Target: response regulator transcription factor, from Alphaproteobacteria

Target sequence: MFHQPLVAIIDDDHSLRDALAGLVRSLGYRTQLSPSADLYLPMMMQDRPDCIVTDIQMPGMDGITLKHWLDDHGHAIPLIMITSRTEENLLARARDAQPFCLLRKPFDADQLIACIDRALGVAGA

Starting binder, the first current lead: QLFEEFLEAAKEFLENGSPDDQAREYFYDVLENFEYLIERLINEGDSMNPDELETIKAVLRIYTKEFYIIMKRLKARRQ

Co-folded model of the target and the binder:
Amino acid sequence: MFHQPLVAIIDDDHSLRDALAGLVRSLGYRTQLSPSADLYLPMMMQDRPDCIVTDIQMPGMDGITLKHWLDDHGHAIPLIMITSRTEENLLARARDAQPFCLLRKPFDADQLIACIDRALGVAGA
Amino acid sequence: QLFEEFLEAAKEFLENGSPDDQAREYFYDVLENFEYLIERLINEGDSMNPDELETIKAVLRIYTKEFYIIMKRLKARRQ
Repeated sequence: MFHQPLVAIIDDDHSLRDALAGLVRSLGYRTQLSPSADLYLPMMMQDRPDCIVTDIQMPGMDGITLKHWLDDHGHAIPLIMITSRTEENLLARARDAQPFCLLRKPFDADQLIACIDRALGVAGA
Repeated sequence: QLFEEFLEAAKEFLENGSPDDQAREYFYDVLENFEYLIERLINEGDSMNPDELETIKAVLRIYTKEFYIIMKRLKARRQ
């Protein structure tokens, strides 16, 4: 059965979430959108994504906690973190969670595209 | 700078856009969201939360790249 990659986008900012969705779809991928990790987890159980793009700072479960939750529950889904924060302790916590990529706003769109393609295993990127 | 890059991409899309109605309608939806963000920058920029400002910059970069991806795809199909 043909499988089109599914990319989850989790961000509480409506404008950025919509922009990310448009970009990801323009690459030929499907999207799942959620304003929070808490609302996203039931969606993941019904349709497992091939890659997750999440903001770190969100109400409720943050992106670092989400990564740990996935690891603790045996979900080996590549997760890309996005942050506008510069605090050393937060960045160290993010890196210690071992995301597939860590991008700082305002990131270059090519950086995000490269991360997503690598997470999905697209050769020749 | 970012705004200028976006305007150049939009101008190229309009000049080289095909009669694909779905791509054209999507282009205008993006322009509407972009106009909203620019109005916020003009009206609220000095009082804006630094995180909000960086998010708006990220949105602008994403839309600019998306226009070029769409234009490249449309150009490749038009042979």

Every structure and every binding outcome here is computed by a prediction model from its own view of the interface; nothing has been measured.

## R61P

What happens when R61, in the binder's third helix, becomes proline? In the current lead, its side chain hydrogen-bonds to the backbone of the target's P106 and also rests against that residue.

The candidate is predicted to bind much more weakly, so the lead stays. The model finds no reliable placement for P61, leaving no new contacts to read. Proline probably disturbs the helix, and it cannot replace arginine's polar side chain.

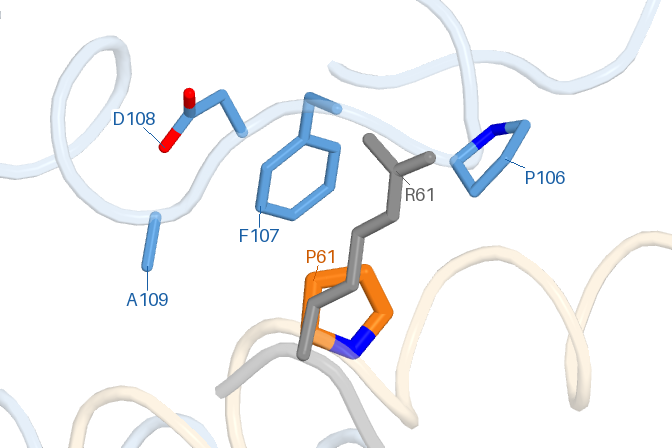
R61P laid onto the earlier design's pose, with the old side chain gray, the new one orange and the target's P106, F107, D108 and A109 blue. These views use one predicted model apiece and draw its polar contacts as dashes; the text follows the consensus of the predictions, so the two can differ.

## N33L

Now to the binder's second helix, where N33 only grazes the target's S15. Does a greasy leucine do better there?

It is predicted to bind far more weakly, and the lead is unchanged. L33 has no dependable position in the model. Leucine gives up asparagine's polarity beside a polar serine, which may hurt, but so slight a contact does not explain so large a loss.

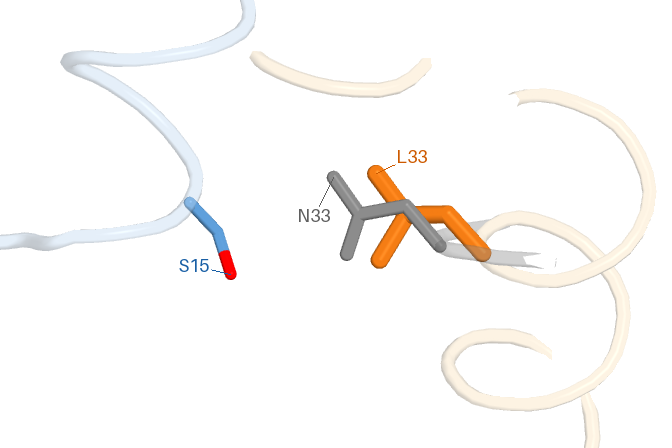
N33L beside the target's S15.

## V59L/E66N

Two edits arrive together in the third helix. V59 nestles against the target's S15, L16 and A19, while E66 lies along G22 and L23. Can the interface take a larger greasy side chain at the first position and a neutral polar one at the second?

This candidate is predicted to bind much more weakly than the current lead, which stands. Neither new residue is placed with confidence. Leucine may be too bulky for valine's spot, and asparagine lacks glutamate's charge, but the pair cannot tell us which edit matters.

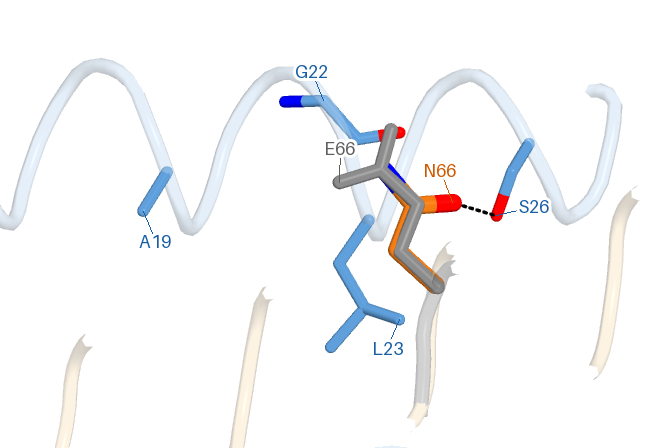
The E66N edit near the target's A19, G22, L23 and S26.

## L37R/Y63F

Next, L37 in the second helix becomes arginine and Y63 in the third becomes phenylalanine. L37 scarcely meets the target's S15; Y63 leans on its A19. What does the swap of a greasy residue for a charged one, plus the loss of a hydroxyl, do?

The candidate is predicted to bind more weakly, a plain loss rather than a drastic one, and the lead holds. The model commits to neither new side chain. The added charge at 37 is a possible cause, but the edits were not separated.

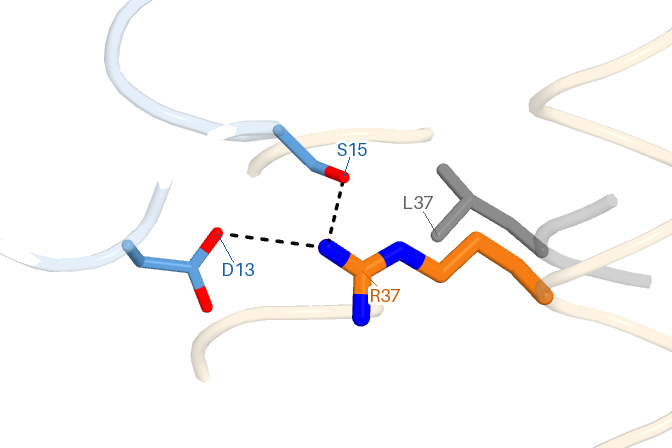
The L37R edit near the target's D13 and S15.

## D51E/R61P

Here D51, at the start of the third helix, becomes glutamate, and R61 again becomes proline. D51 hydrogen-bonds to the target's S84 and rests against it; R61 still holds P106. Is a longer acid at 51 enough to change the picture?

It is not: predicted binding is much weaker, and the lead remains. Neither replacement settles into a trusted position. R61P alone already had a predicted loss this severe, so it may account for the result, and the effect of D51E stays unknown.

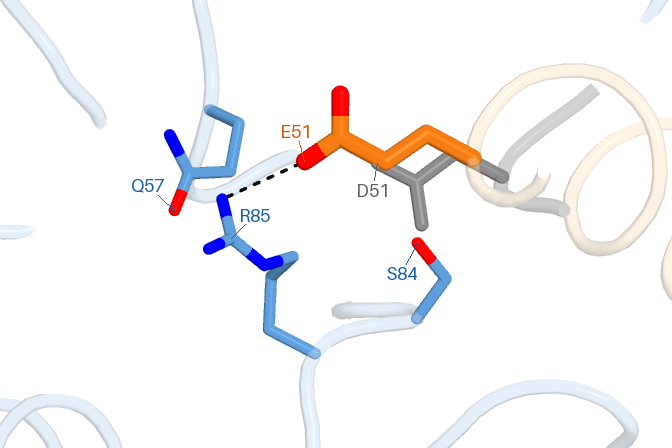
The D51E edit near the target's Q57, S84 and R85.

## K65F

K65 sits in the middle of the third helix, against the target's A109 and I113, and forms a salt bridge with D110. Would an aromatic ring serve better among those greasy neighbors?

The candidate is predicted to bind more weakly, and the lead is kept. F65 has no confident placement. Phenylalanine could suit A109 and I113, but it has no positive charge to pair with D110, and that is the likeliest cost.

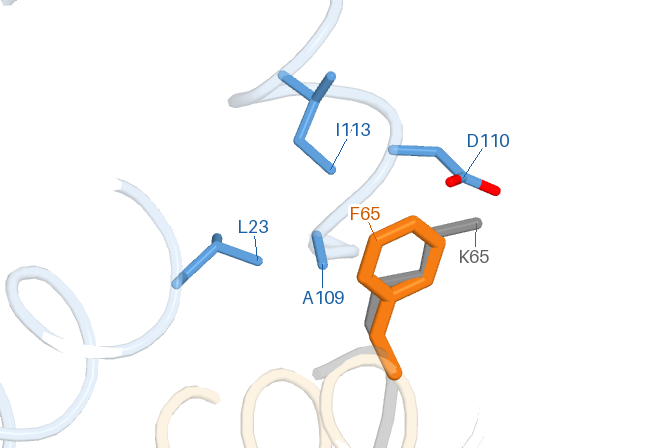
K65F near the target's L23, A109, D110 and I113.

## A58P/E66D

What if A58 becomes proline while E66 becomes aspartate? Both are in the third helix: A58 touches the target's P106, and E66 lies along G22 and L23.

Predicted binding drops sharply, and the lead does not move. The model gives no firm position for either residue. Proline inside a helix is a reasonable suspect; aspartate keeps the charge on a shorter side chain. Still, the two effects cannot be pulled apart.

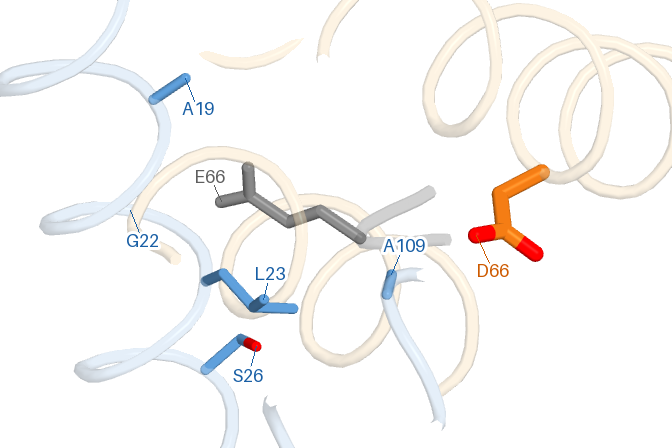
The E66D edit laid onto the earlier design's pose near the target's A19, G22, L23, S26 and A109.

## I62Y

I62 faces a greasy patch of the target made of A19, L20, L23 and F107. Does a tyrosine, larger and aromatic, fill it better?

This candidate is predicted to bind much more weakly, so the lead is retained. Y62 finds no dependable place. The likely trouble is size, together with a polar hydroxyl brought to a nonpolar patch.

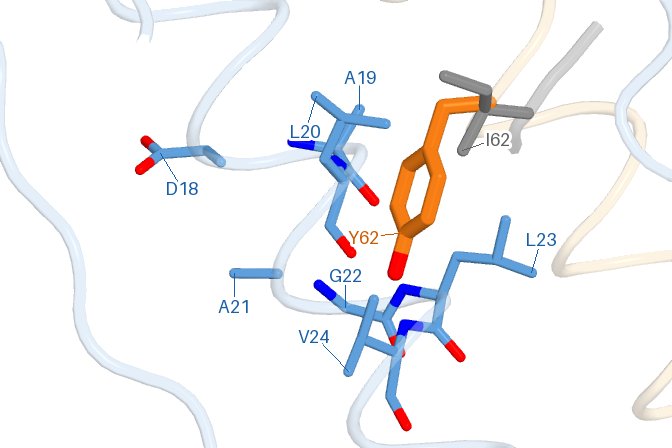
I62Y laid onto the earlier design's pose near the target's D18, A19, L20, A21, G22, L23 and V24.

## I62L

Same position, same four target neighbors, but now the change is to leucine, which has the same number of atoms as isoleucine and a different branching. Does so small a difference register?

It does. The candidate is predicted to bind more tightly and becomes the current lead. L62 keeps A19, L20 and F107, gives up L23 and gains A109, while the binder's K65 picks up L23. Leucine's shape probably fits this greasy surface better without adding bulk.

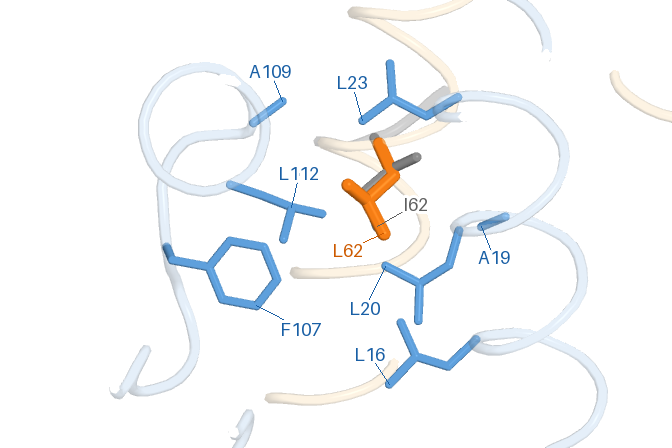
I62L among the target's L16, A19, L20, L23, F107, A109 and L112.

## V59L

With L62 in place, V59 still lies against the target's S15, L16 and A19. What does leucine do here as the only edit?

Predicted binding becomes much weaker, and the lead with L62 stands. L59 has no trusted placement. As valine and leucine are both nonpolar, the extra size is the likely problem.

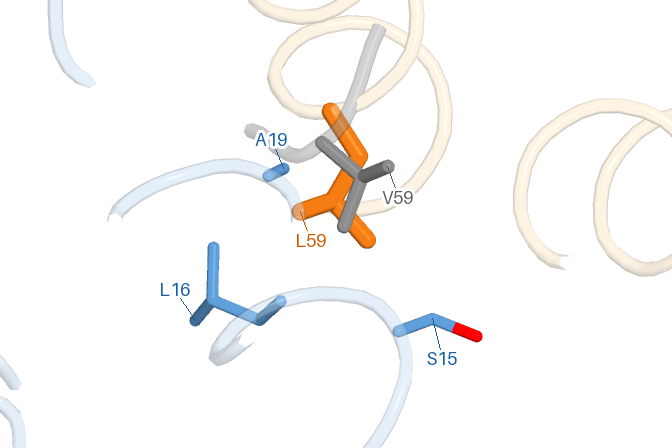
V59L near the target's S15, L16 and A19.

## R73G

Near the end of the third helix, the side chain of R73 hydrogen-bonds to the backbone of the target's S26. What remains if that side chain is removed by a change to glycine?

Very little, it seems: the candidate is predicted to bind far more weakly, and the lead carries on. The model does not place G73 reliably. Glycine has no side chain with which to make the bond, a simple and probable reason.

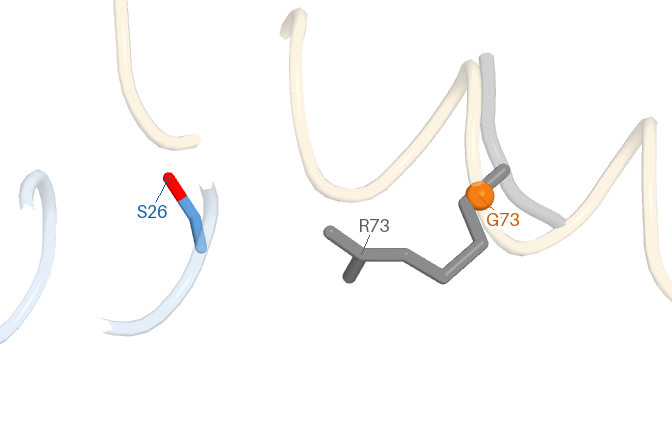
R73G laid onto the earlier design's pose near the target's S26.

## R61E

Back to R61, which in this lead rests against the target's P106 but no longer shows the hydrogen bond. Can glutamate, with the opposite charge, take its place?

The candidate is predicted to bind much more weakly, and the lead is unaltered. E61 is left without a confident position. Turning a positive charge negative probably suits this edge of the target poorly, though the contacts show no charged partner for R61.

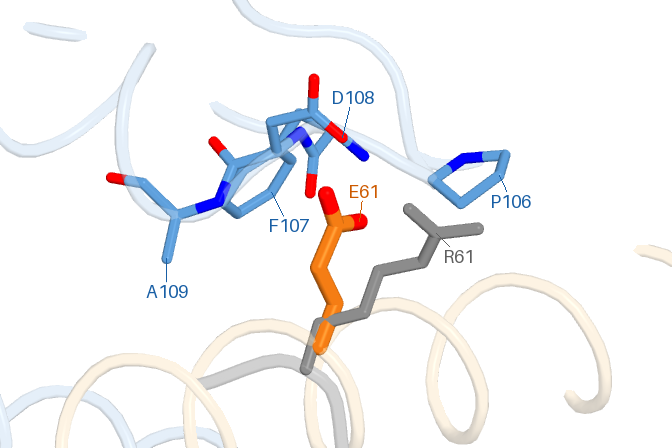
R61E laid onto the earlier design's pose near the target's P106, F107, D108 and A109.

## D51F

D51 hydrogen-bonds to the target's S84. Could a large aromatic side chain make up for that bond?

The prediction says no, by a wide margin: binding is expected to be much weaker, and the lead stays put. F51 has no settled place. Its ring cannot offer aspartate's charge or its hydrogen bond to a polar serine.

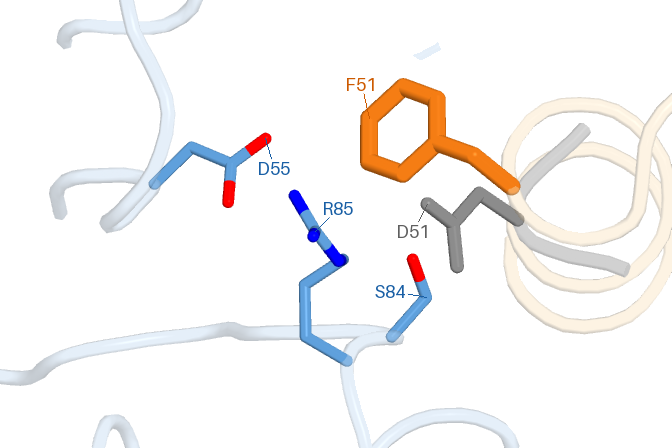
D51F laid onto the earlier design's pose near the target's D55, S84 and R85.

## A58M/F67I

Now A58, which just brushes the target's L16 and F107, becomes methionine, and F67, which has no steady target contact, becomes isoleucine. Is a longer greasy side chain at 58 welcome?

The pair is predicted to bind more tightly, and it becomes the current lead. M58 lies against P106 and F107; I67 still touches nothing on the target. Other contacts disappear: D51 to S84, E54 to P106, and T55 to L16. Methionine's greater nonpolar reach may outweigh those losses, but F67I has not been ruled out as a contributor.

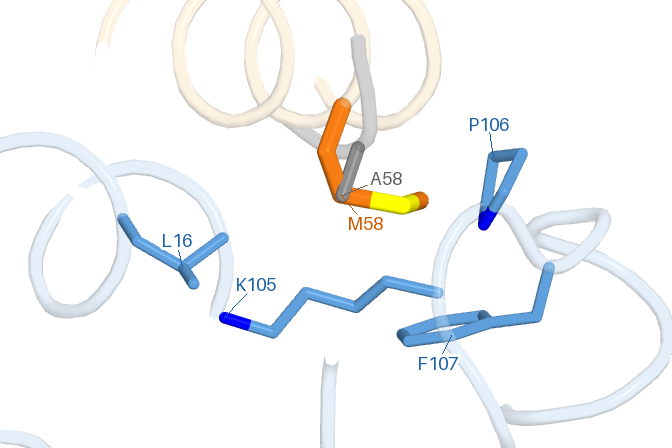
The A58M edit near the target's L16, K105, P106 and F107.

## V59F/I69Q

V59 remains against the target's S15, L16 and A19, and I69, farther along the helix, lies on S26. What follows if the first becomes a bulky aromatic and the second a polar glutamine?

This candidate is predicted to bind much more weakly, so the lead with M58 is kept. Neither residue is placed with confidence. Phenylalanine is larger still than the leucine that did poorly at 59, so crowding is again plausible; I69Q cannot be judged separately.

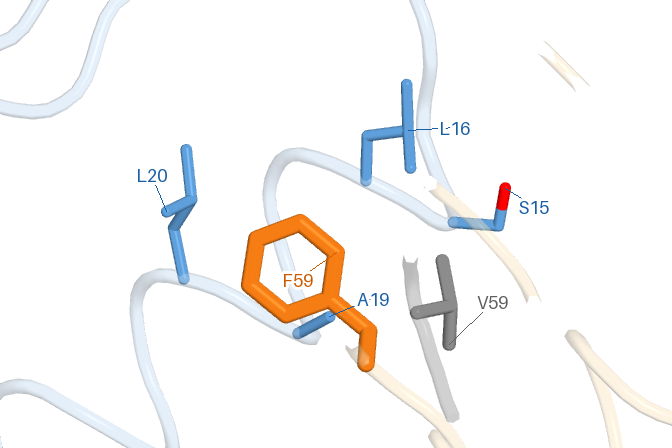
The V59F edit near the target's S15, L16, A19 and L20.

## L2M/R73K

L2, in the first helix and without steady target contact, becomes methionine. R73, whose side chain hydrogen-bonds to the backbone of the target's S26, becomes lysine. Is one long, positively charged side chain as good as another?

Together the edits are predicted to bind more tightly, and this candidate takes over as the current lead. K73 makes the same kind of bond to S26, and M2 still reaches no target residue. Lysine preserves the charge and the bond, but the contacts do not explain why the prediction improves, nor which edit is responsible.

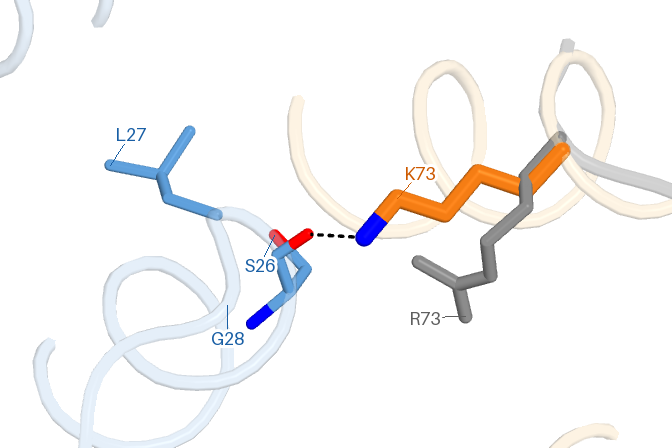
The R73K edit near the target's S26, L27 and G28.

## E32A/T55F

E32, in the second helix, has no steady target contact; T55, in the third, skims the target's D13. What if they become alanine and phenylalanine?

Predicted binding falls steeply, and the lead with K73 survives. The model is sure of neither new residue. A nonpolar ring beside the charged D13 is a likely mismatch, although E32A may share the blame.

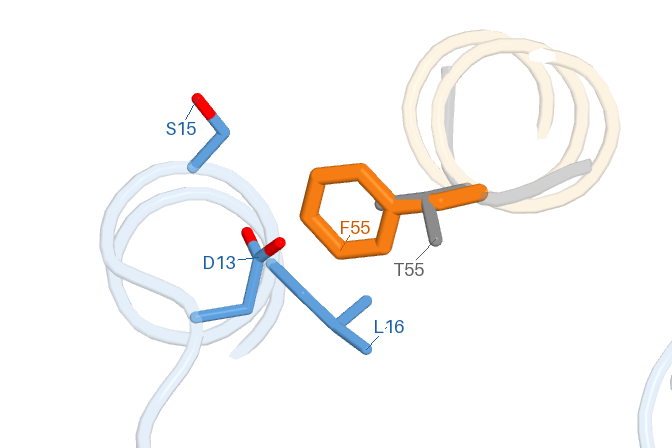
The T55F edit laid onto the earlier design's pose near the target's D13, S15 and L16.

## P19I/T55H/R61G

Three edits come at once. P19, in a loop, touches nothing steadily on the target; T55 skims D13; R61 by now only skims P106 and F107. What do isoleucine, histidine and glycine do in their places?

The candidate is predicted to bind more tightly and becomes the current lead. H55 hydrogen-bonds to D13 and rests on L16, while I19 and G61 have no steady target contact. E54 regains P106, and M58 adds L16 and K105, but V59 loses S15 and A19. Histidine's polar ring probably suits D13 better than threonine does, yet the gain belongs to the trio until the edits are tested apart.

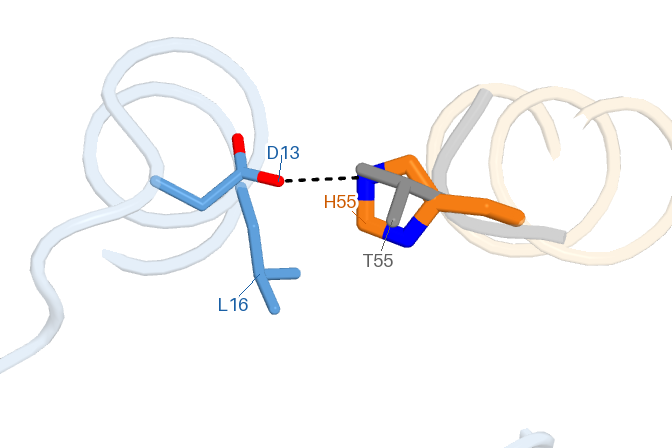
The T55H edit near the target's D13 and L16.

## F3H/I38H

F3 in the first helix and I38 in the second both lack steady contact with the target. Can two greasy residues away from the interface become histidines at no cost?

There is a cost: the candidate is predicted to bind more weakly, and the lead is not replaced. H3 and H38 make no steady target contact either, so the contacts do not explain the loss. One possibility is that the polar rings unsettle the binder's own nonpolar packing.

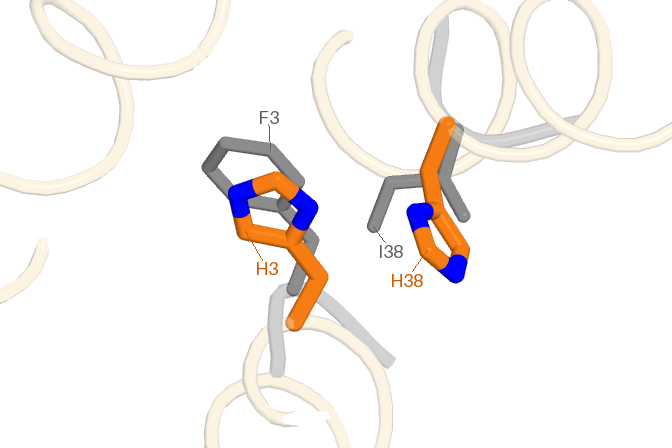
F3H and I38H, with no target residue close enough to be drawn.

## What this target wants from a binder

The best design overall is the P19I/T55H/R61G candidate, which also carries L2M, A58M, L62, I67 and K73, and is predicted to bind much more tightly than the starting binder.

Its sequence: QMFEEFLEAAKEFLENGSIDDQAREYFYDVLENFEYLIERLINEGDSMNPDELEHIKMVLGLYTKEIYIIMKKLKARRQ

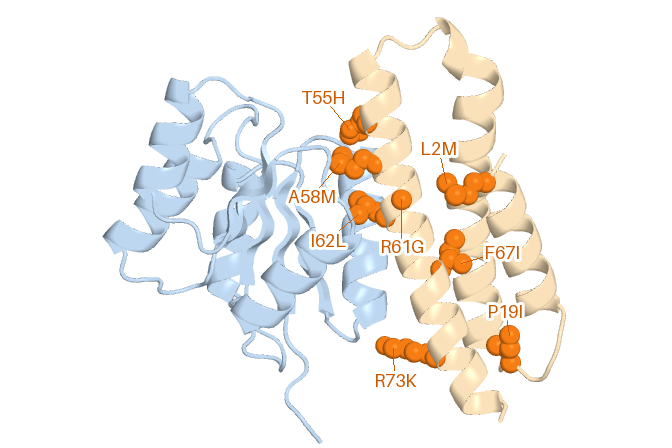
The whole complex, target pale blue and binder pale orange, with the side chains that differ from the start as orange spheres.

The predictions favor a binder whose third helix carries the interface. At its center they favor nonpolar side chains of the right size: leucine at 62, against the target's A19, L20 and A109, where tyrosine fares badly, and valine at 59, where leucine alone is already too much. Methionine at 58 appears useful along L16, P106 and F107, though it was tried only together with F67I.

Around that center, charge and polarity matter. Lysine at 65 pairs with D110, and phenylalanine there is predicted to weaken binding. Position 73 needs a long, positive side chain that reaches the backbone of S26: arginine and lysine both do, glycine does not. Histidine at 55 looks promising beside D13, with its share of the credit unsettled.

Position 61 calls for more caution. Proline and glutamate fare badly there, yet glycine is accepted alongside two other edits, so arginine is not essential in every setting. At 51, phenylalanine is disfavored, although the bond from D51 to S84 is absent from the best design. Y63, E66 and I69 all touch the target, but were changed only in company, so their individual worth remains open.

What to avoid, then, is proline at 61, extra bulk at 59 and 62, and the loss of the charged side chains at 65 and 73. Residues off the interface deserve care as well: N33L and F3H/I38H are both predicted to weaken binding, for reasons the contacts do not show.